Side-chain changes in a nanobody designed against TXN2

The nanobody covered a loop-rich surface of TXN2, a thioredoxin from Flustrina, comprising an exposed tryptophan, the neighbouring cysteine motif, nearby stretches of backbone and an acidic patch. All structures were computed, and whether a change raised or lowered binding was a prediction that no experiment checked.

Target sequence: MALRQTAFKILNGKVWGQSLKCQQVVGRLHHGMQQRFIQTSLTNLDKFEVINIQDEKHFEEHVTQSKTPVVLDFHATWCGPCKLLAPRLEKVLSNHANPVNLVKVDVDKFEDLAIKYRVQGVPAIFAIKDGRVVDKFVGLKEEDIIEGFVEKLTS

Starting nanobody sequence: QVQLVESGGGSVQAGGSLRLSCAASGYISSINAMAWFRQAPGKGDERVAVIDTSTGDTNYADSVKGRFTISQDNAKNTVYLQMNSLKPEDTALYYCASAVLVPEGYVSWNWGQGTQVTVSS

Co-folded model of the target and the binder:
């Protein structure tokens, strides 16, 4: 119990902070060129972020007000299929040509958000474009289904 | 196919105690967690307490921390909610719920019928 609580705090705090720093440092590289373009091009494979929502402001910034498409993952610590799905989502998103952030919401910490999105079972995965739900699925899915889900979101 | 039978509700004066019970039957191997929810008049559902049935880990709503305790008796497939230092704002219909893994590969809440708790000042 104590180890699990410590790991949760570390992941939420450290992962978020590290992702922001990496995003800030990663510059754009163009052909003015080759060196700047190389830096931007070479880092695109690491540009997707996994964001664990810590408060309503995080949700607004990374989901409601996001200018890029988002995959929103509602989950719970007691949810076995959630634990199996998470690495599949990350693998698909990390291999996807266009960076799409994965935003994770713990339904036990954010019950009002789960209610707003009418989450009745976990894992529940939403495709978000311009702050609006454009597609969803519920339950454990294979990588090929997830790949199609993300492709439709970014097409 | 999990059935939940709740008991232990009733009326009590503020400061008093009640213990709710929820017995689970049927396909209990599919249960990942057990919880107590409540719905006060004119309000939405609030999860009061949850217990991960495999690890025993618990979590509580801030409104009840230190006053309510969820526990389980695996031999009886039963969870309890010990409610101490009850307040009038604890008045609600209390639901037992089981987090059930379904064949479609997700976990959702399976609800009991609820038991009324009334706390008078």
């Amino acid at each position: 119990m104590a180890l699990r609580q410590t790991a949760f705090k570390i992941l939420n705090g450290k992962v978020w902070g590290q992702s922001l720093k990496c995003q800030q440092v990663v510059g754009r590289l163009h052909h003015g060129m080759q060196q700047r373009f190389i830096q931007t091009s070479l880092t695109n494979l690491d540009k997707f972020e996994v964001i664990n929502i810590q408060d309503e402001k995080h949700f607004e910034e990374h989901v409601t007000q996001s200018k890029t498409p988002v995959v929103l993952d509602f989950h719970a610590t007691w949810c076995g299929p959630c634990k199996l799905l998470a690495p599949r989502l990350e693998k698909v998103l990390s291999n996807h040509a266009n960076p799409v952030n994965l935003v994770k919401v713990d339904v036990d910490k954010f019950e009002d958000l789960a209610i707003k999105y009418r989450v009745q079972g976990v894992p529940a995965i939403f495709a978000i474009k311009d702050g609006r739900v454009v597609d969803k699925f519920v339950g454990l899915k294979e990588e090929d289904i997830i790949e199609g889900f993300v492709e439709k979101l970014t097409s | 196919q999990v059935q939940l039978v709740e008991s232990g509700g009733g009326s009590v004066q503020a400061g008093g105690s009640l213990r709710l019970s929820c017995a689970a039957s049927g396909y209990i191997s599919s249960i990942n967690a057990m919880a107590w929810f409540r719905q006060a008049p004119g309000k939405g559902d609030e999860r009061v307490a949850v217990i991960d049935t495999s690890t025993g880990d618990t979590n509580y709503a801030d409104s009840v921390k230190g006053r309510f305790t969820i526990s389980q008796d695996n031999a009886k497939n039963t969870v309890y909610l010990q409610m101490n230092s009850l307040k009038p704002e604890d008045t609600a219909l209390y639901y037992c719920a089981s987090a059930v893994l379904v064949p479609e590969g997700y976990v959702s809440w399976n609800w009991g019928q609820g038991t009324q708790v009334t706390v008078s000042s």

Residues were numbered sequentially along each chain, without an antibody numbering scheme. In the starting design, binder A33 in CDR1 and A99, V107 and W109 in CDR3 gathered around target W78. Binder V107 also touched target C79 and P81, and binder L101 lay against P81. Backbone hydrogen bonds joined binder V107 to target V122 and binder G105 to target L140, while binder Y106 rested on target V138 and G139. Binder R47, in the framework, formed salt bridges with target D108 and E111. Every change below was made in the binder, on the current lead.

S108T scored above the starting design and became the current lead. The CDR3 serine had only grazed target Q120 and G121, whereas the threonine hydrogen-bonded to the Q120 backbone. Threonine keeps the hydroxyl and adds a branch that favors an extended chain, which may have helped orient it. The binder shifted, and its Y106 lost contact with target G139.

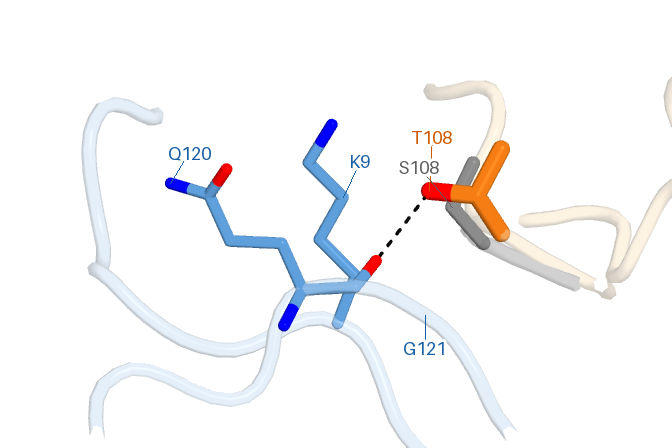
S108T near target Q120 and G121, with the old binder overlaid on the new pose, the old side chain gray, the new one orange and target residues blue. These views use one predicted model apiece and draw its polar contacts as dashes; the text goes by what most predictions agree on, which may be fewer bonds.

A35M+W109S scored far below the current lead and was discarded. No reliable binding pose emerged. Binder A35 in CDR1 had made no consistent target contact, but W109 in CDR3 had rested against target W78. Replacing that large ring with a small polar group was a plausible cause, although the methionine could also have contributed.

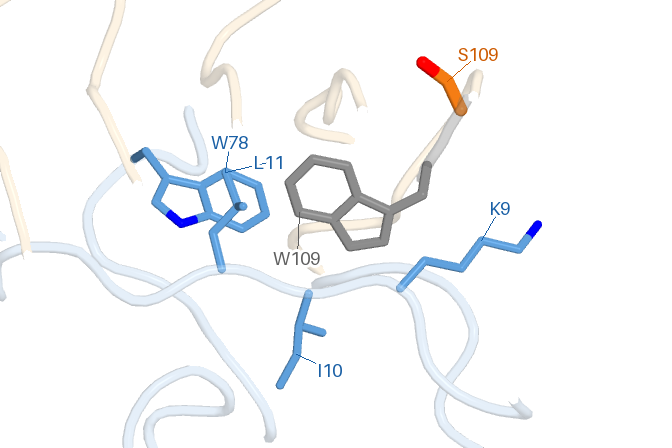
W109S overlaid on the earlier design's pose, with target K9, I10, L11 and W78.

N32Q+N59R was predicted to stabilize the complex, and both changes joined the current lead. In CDR1, binder N32 had brushed target W78, G80 and P81; in the adjusted pose, the longer glutamine lay against W78 and hydrogen-bonded to the G80 backbone. In CDR2, binder N59 had lacked a regular partner, whereas arginine formed a salt bridge with target D106. Extra reach probably served both positions, but this variant could not apportion the gain.

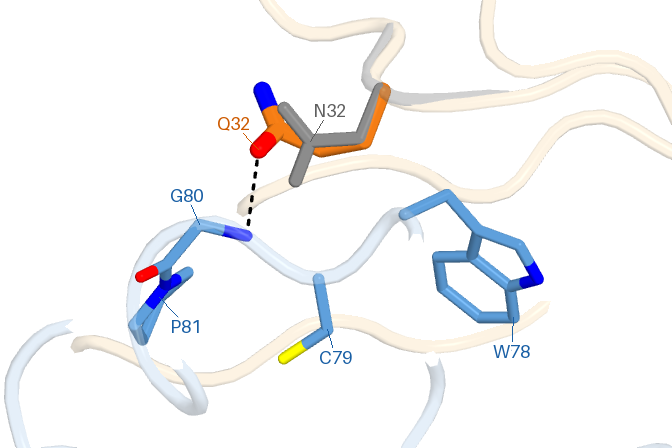
N32Q beside target W78, C79, G80 and P81, with the old binder overlaid on the new pose.

With A33T+Y106F, computed binding fell sharply, and the pair was dropped. Binder A33 had sat against target W78, and binder Y106 against target G121 and V138, but the variant could not be placed with confidence. A branched threonine may have crowded the tryptophan, or the tyrosine hydroxyl may have mattered in a way the contacts did not reveal.

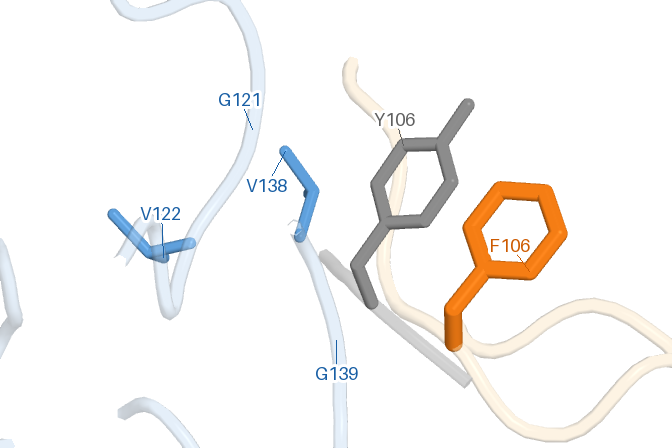
Y106F overlaid on the earlier design's pose, with target G121, V122, V138 and G139.

V107F was predicted to destabilize the complex severely and was not kept. The binder's valine had nestled against target W78, C79 and P81 while its backbone bonded to target V122. With phenylalanine there was no dependable pose. The ring was probably too large for a recess in which the two backbones also had to stay close.

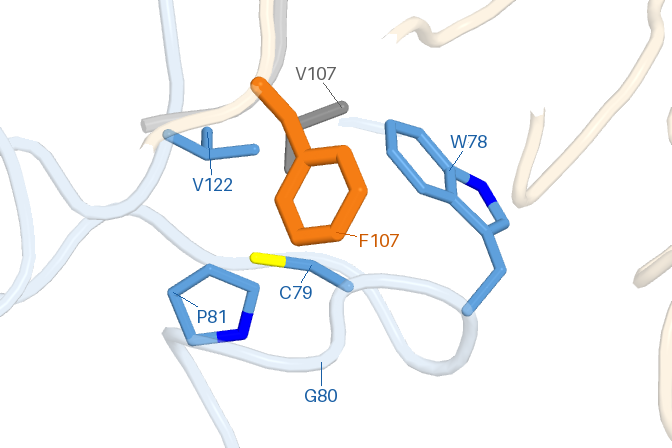
V107F overlaid on the earlier design's pose, among target W78, C79, G80, P81 and V122.

L101E left computed binding essentially unchanged, so the current lead retained leucine. Both CDR3 side chains lay against target P81, although the pose moved. The methylene groups of glutamate could presumably cover the proline while the charge remained in solvent.

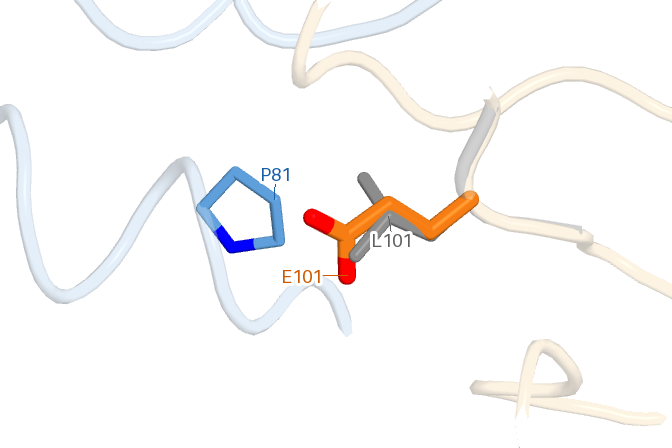
L101E next to target P81, with the old binder overlaid on the new pose.

R59S+T108A scored below the current lead and was set aside. Serine at binder position 59 no longer reached target D106, and alanine at binder position 108, lacking a hydroxyl, only skimmed target Q120 and G121. The pose shifted as well. Losing the salt bridge and the hydrogen bond together fitted the decline, but their separate costs were unresolved.

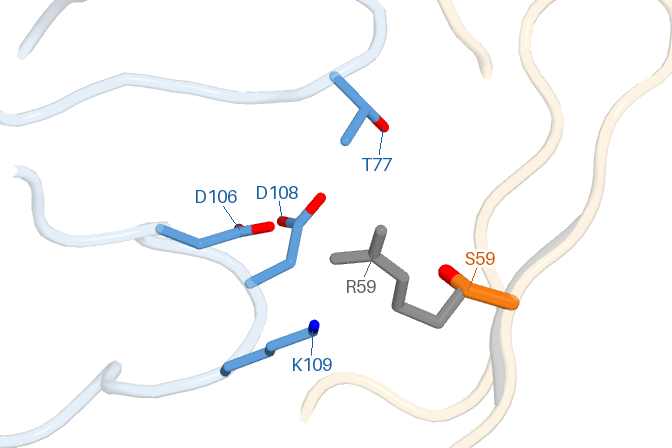
R59S with target T77, D106, D108 and K109.

Computed binding dropped steeply with W109A, which was rejected. Binder position 109 left target W78 and instead met target F8 and N12, with a backbone hydrogen bond to N12. In this altered pose, binder A35 and F37 touched target F8, binder D45 touched target K9, and the salt bridge from binder R59 to target D106 disappeared. The new contacts did not compensate. Together with the earlier serine variant, this suggested that the large ring held the binder on the W78 surface.

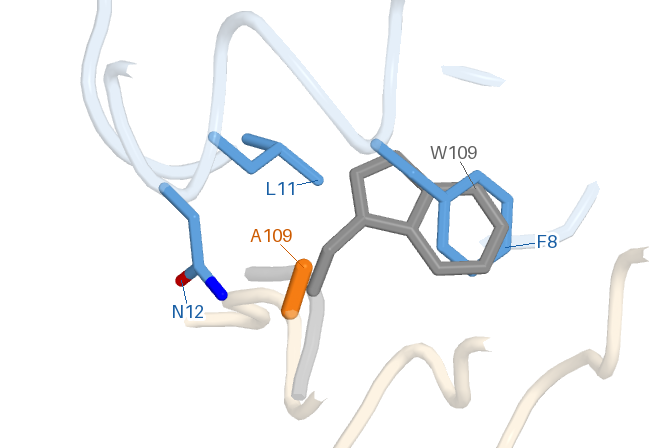
W109A near target F8, L11 and N12, with the old binder overlaid on the new pose.

D52T+R59K, both in CDR2, lowered computed binding and was not carried forward. The pose moved, but threonine at binder position 52 lay against target W78 as aspartate had. Lysine at binder position 59 made only glancing contact with target T77 and D106, without a salt bridge. Positive charge alone thus appeared insufficient, perhaps because arginine reaches farther and can pair with both carboxylate oxygens, though an effect of D52T could not be excluded.

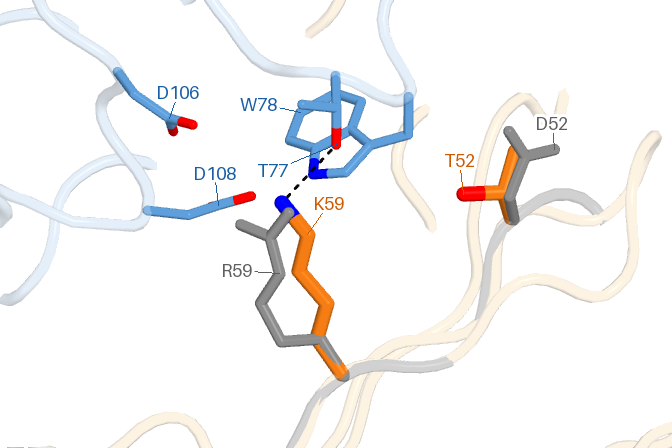
D52T+R59K with target T77, W78, D106 and D108, the old binder overlaid on the new pose.

Y27L scored level with the current lead, and tyrosine stayed. Neither side chain at this CDR1 position engaged the target consistently. Despite a shift in pose, the position seemed to lie outside the working interface.

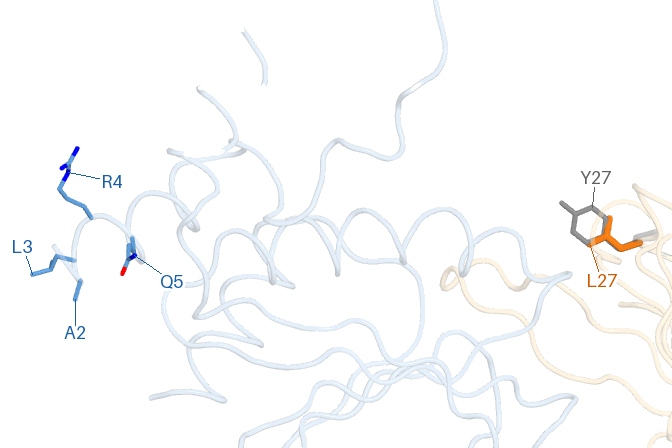
Y27L with target A2, L3, R4 and Q5.

G105M+Y106M was predicted to destabilize the complex and was not adopted. Binder M105 kept the backbone bond to target L140 and added side-chain contact with L140 and P81. Binder M106 touched target G121 and V138, as tyrosine had, and also V122. As the pose changed, binder E104 gained a backbone bond to target L140, but binder T108 lost its bond to target Q120. That loss, or the exchange of a rigid ring for a flexible chain, may have outweighed the added contacts.

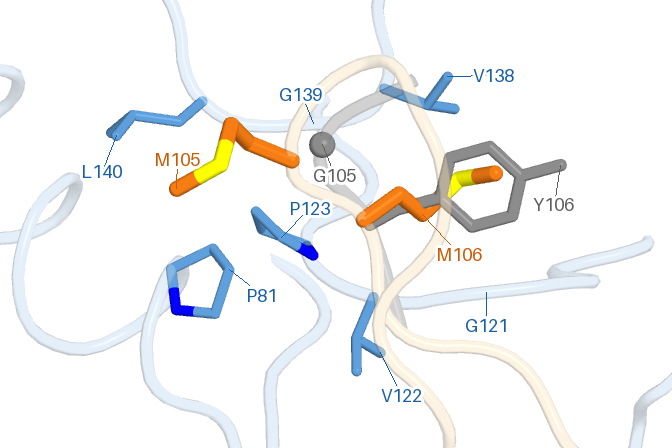
G105M+Y106M with target P81, G121, V122, V138 and L140, the old binder overlaid on the new pose.

Q32A scored below the current lead, so glutamine was retained. Alanine still touched target W78 in a shifted pose but could not hydrogen-bond to the backbone of target G80. Because this change was made alone, it supported a contribution from the glutamine side chain, most likely through its amide.

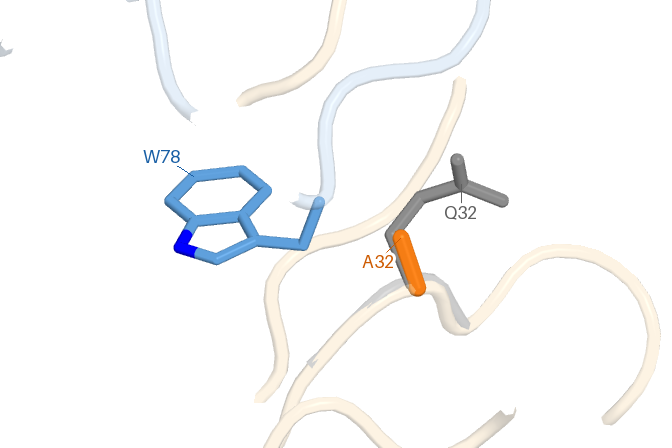
Q32A beside target W78, with the old binder overlaid on the new pose.

Computed binding went up with A35L+A99G, and this variant became the current lead. Leucine at binder position 35 lightly touched target D108, where alanine had made no lasting contact, while glycine at binder position 99 gave up most of alanine's contact with target W78. Larger differences appeared elsewhere as the binder resettled: its V107 came against target V122, and its W109 against target V107 and V122. Adding bulk at one position and removing it at the other may have seated CDR3 more closely, but neither change was tested alone.

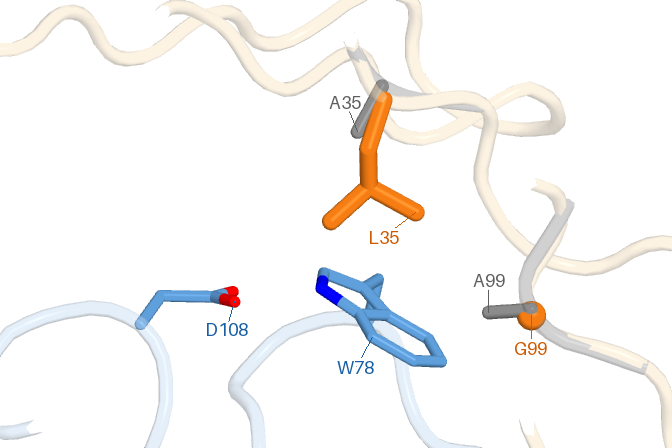
A35L+A99G with target W78 and D108, the old binder overlaid on the new pose.

Q32F scored well below the current lead, by a large margin, and was discarded. The pose shifted, and the ring lay across target W78, G80 and P81, but the hydrogen bond to the G80 backbone was gone. As with alanine, nonpolar contact apparently could not replace that bond, and the ring's bulk may have added a further cost.

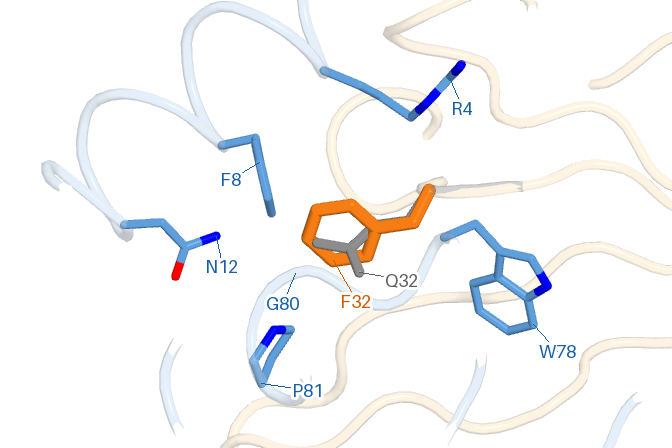
Q32F near target W78, G80 and P81, with the old binder overlaid on the new pose.

V107L caused a large fall in computed binding, and valine was kept. Binder V107 had fitted among target W78, C79, P81 and V122, with its backbone bonded to V122; the leucine variant yielded no trustworthy pose. Leucine is only one carbon larger but branches farther from the backbone. Alongside the phenylalanine result, this pointed to a tight limit on size and shape.

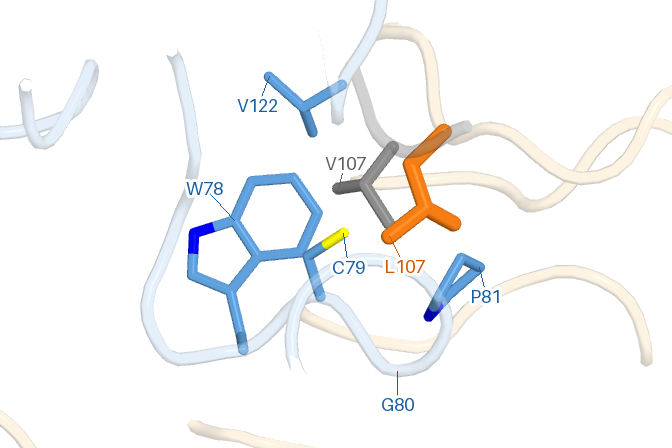
V107L among target W78, C79, G80, P81 and V122.

G105D made no appreciable difference to computed binding and was not retained. Binder D105 preserved the backbone bond to target L140 and added side-chain contact with it, while binder V107 lost contact with target P81. The gain and loss may have cancelled, and the backbone bond evidently did not require glycine.

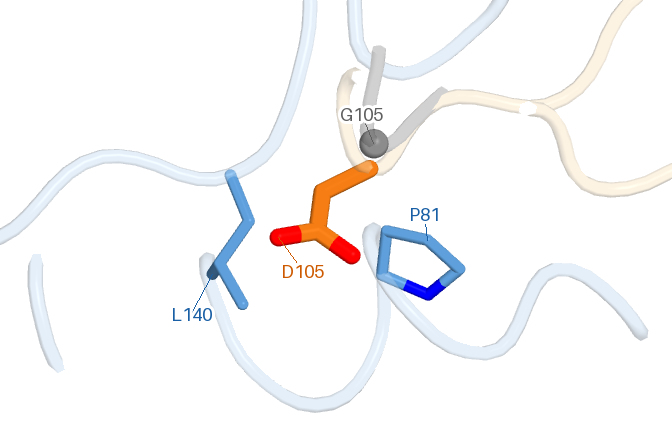
G105D with target P81 and L140.

The best design carried N32Q+A35L+N59R+A99G+S108T. It scored far above the starting nanobody, and its interface was predicted with confidence.

Final nanobody sequence: QVQLVESGGGSVQAGGSLRLSCAASGYISSIQAMLWFRQAPGKGDERVAVIDTSTGDTRYADSVKGRFTISQDNAKNTVYLQMNSLKPEDTALYYCASGVLVPEGYVTWNWGQGTQVTVSS

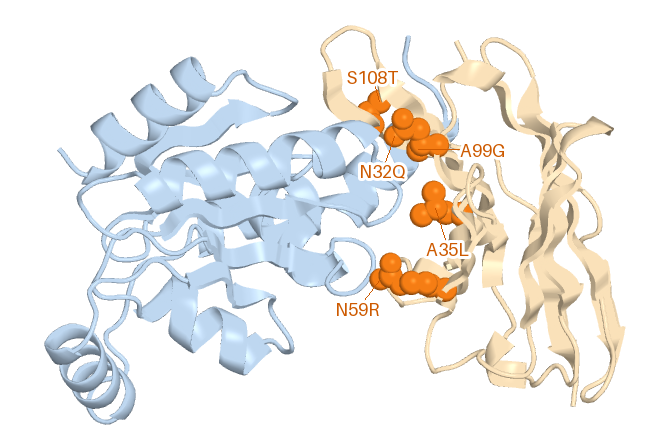
The whole final complex, with the target pale blue, the binder pale orange and side chains that differ from the start as orange spheres.

Overall, the predictions favored a closely fitted nonpolar core around target W78, P81 and V122. Binder position 107 called for a compact valine and position 109 for a large tryptophan, with binder A33 and D52 also bordering target W78. Binder Y106 covered target G121 and V138, and the backbones of binder residues 105 and 107 bonded to target L140 and V122. Binder L35 and G99 were favored as a pair. Around this core, the preferred binder side chains were polar groups able to reach a specific partner: glutamine at 32 for the target G80 backbone, threonine at 108 for the target Q120 backbone, and arginine at 59 for target D106, despite the like charge of nearby target K109.

Binder positions 27, 101 and 105 accepted leucine, glutamate and aspartate, respectively, without predicted gain. The predictions argued against enlarging binder V107, shrinking binder W109 or making binder Q32 nonpolar and, less conclusively because those changes came in pairs, against replacing binder R59 or Y106. Additional contact was generally not favored when it cost a well-placed hydrogen bond or drew the binder away from target W78.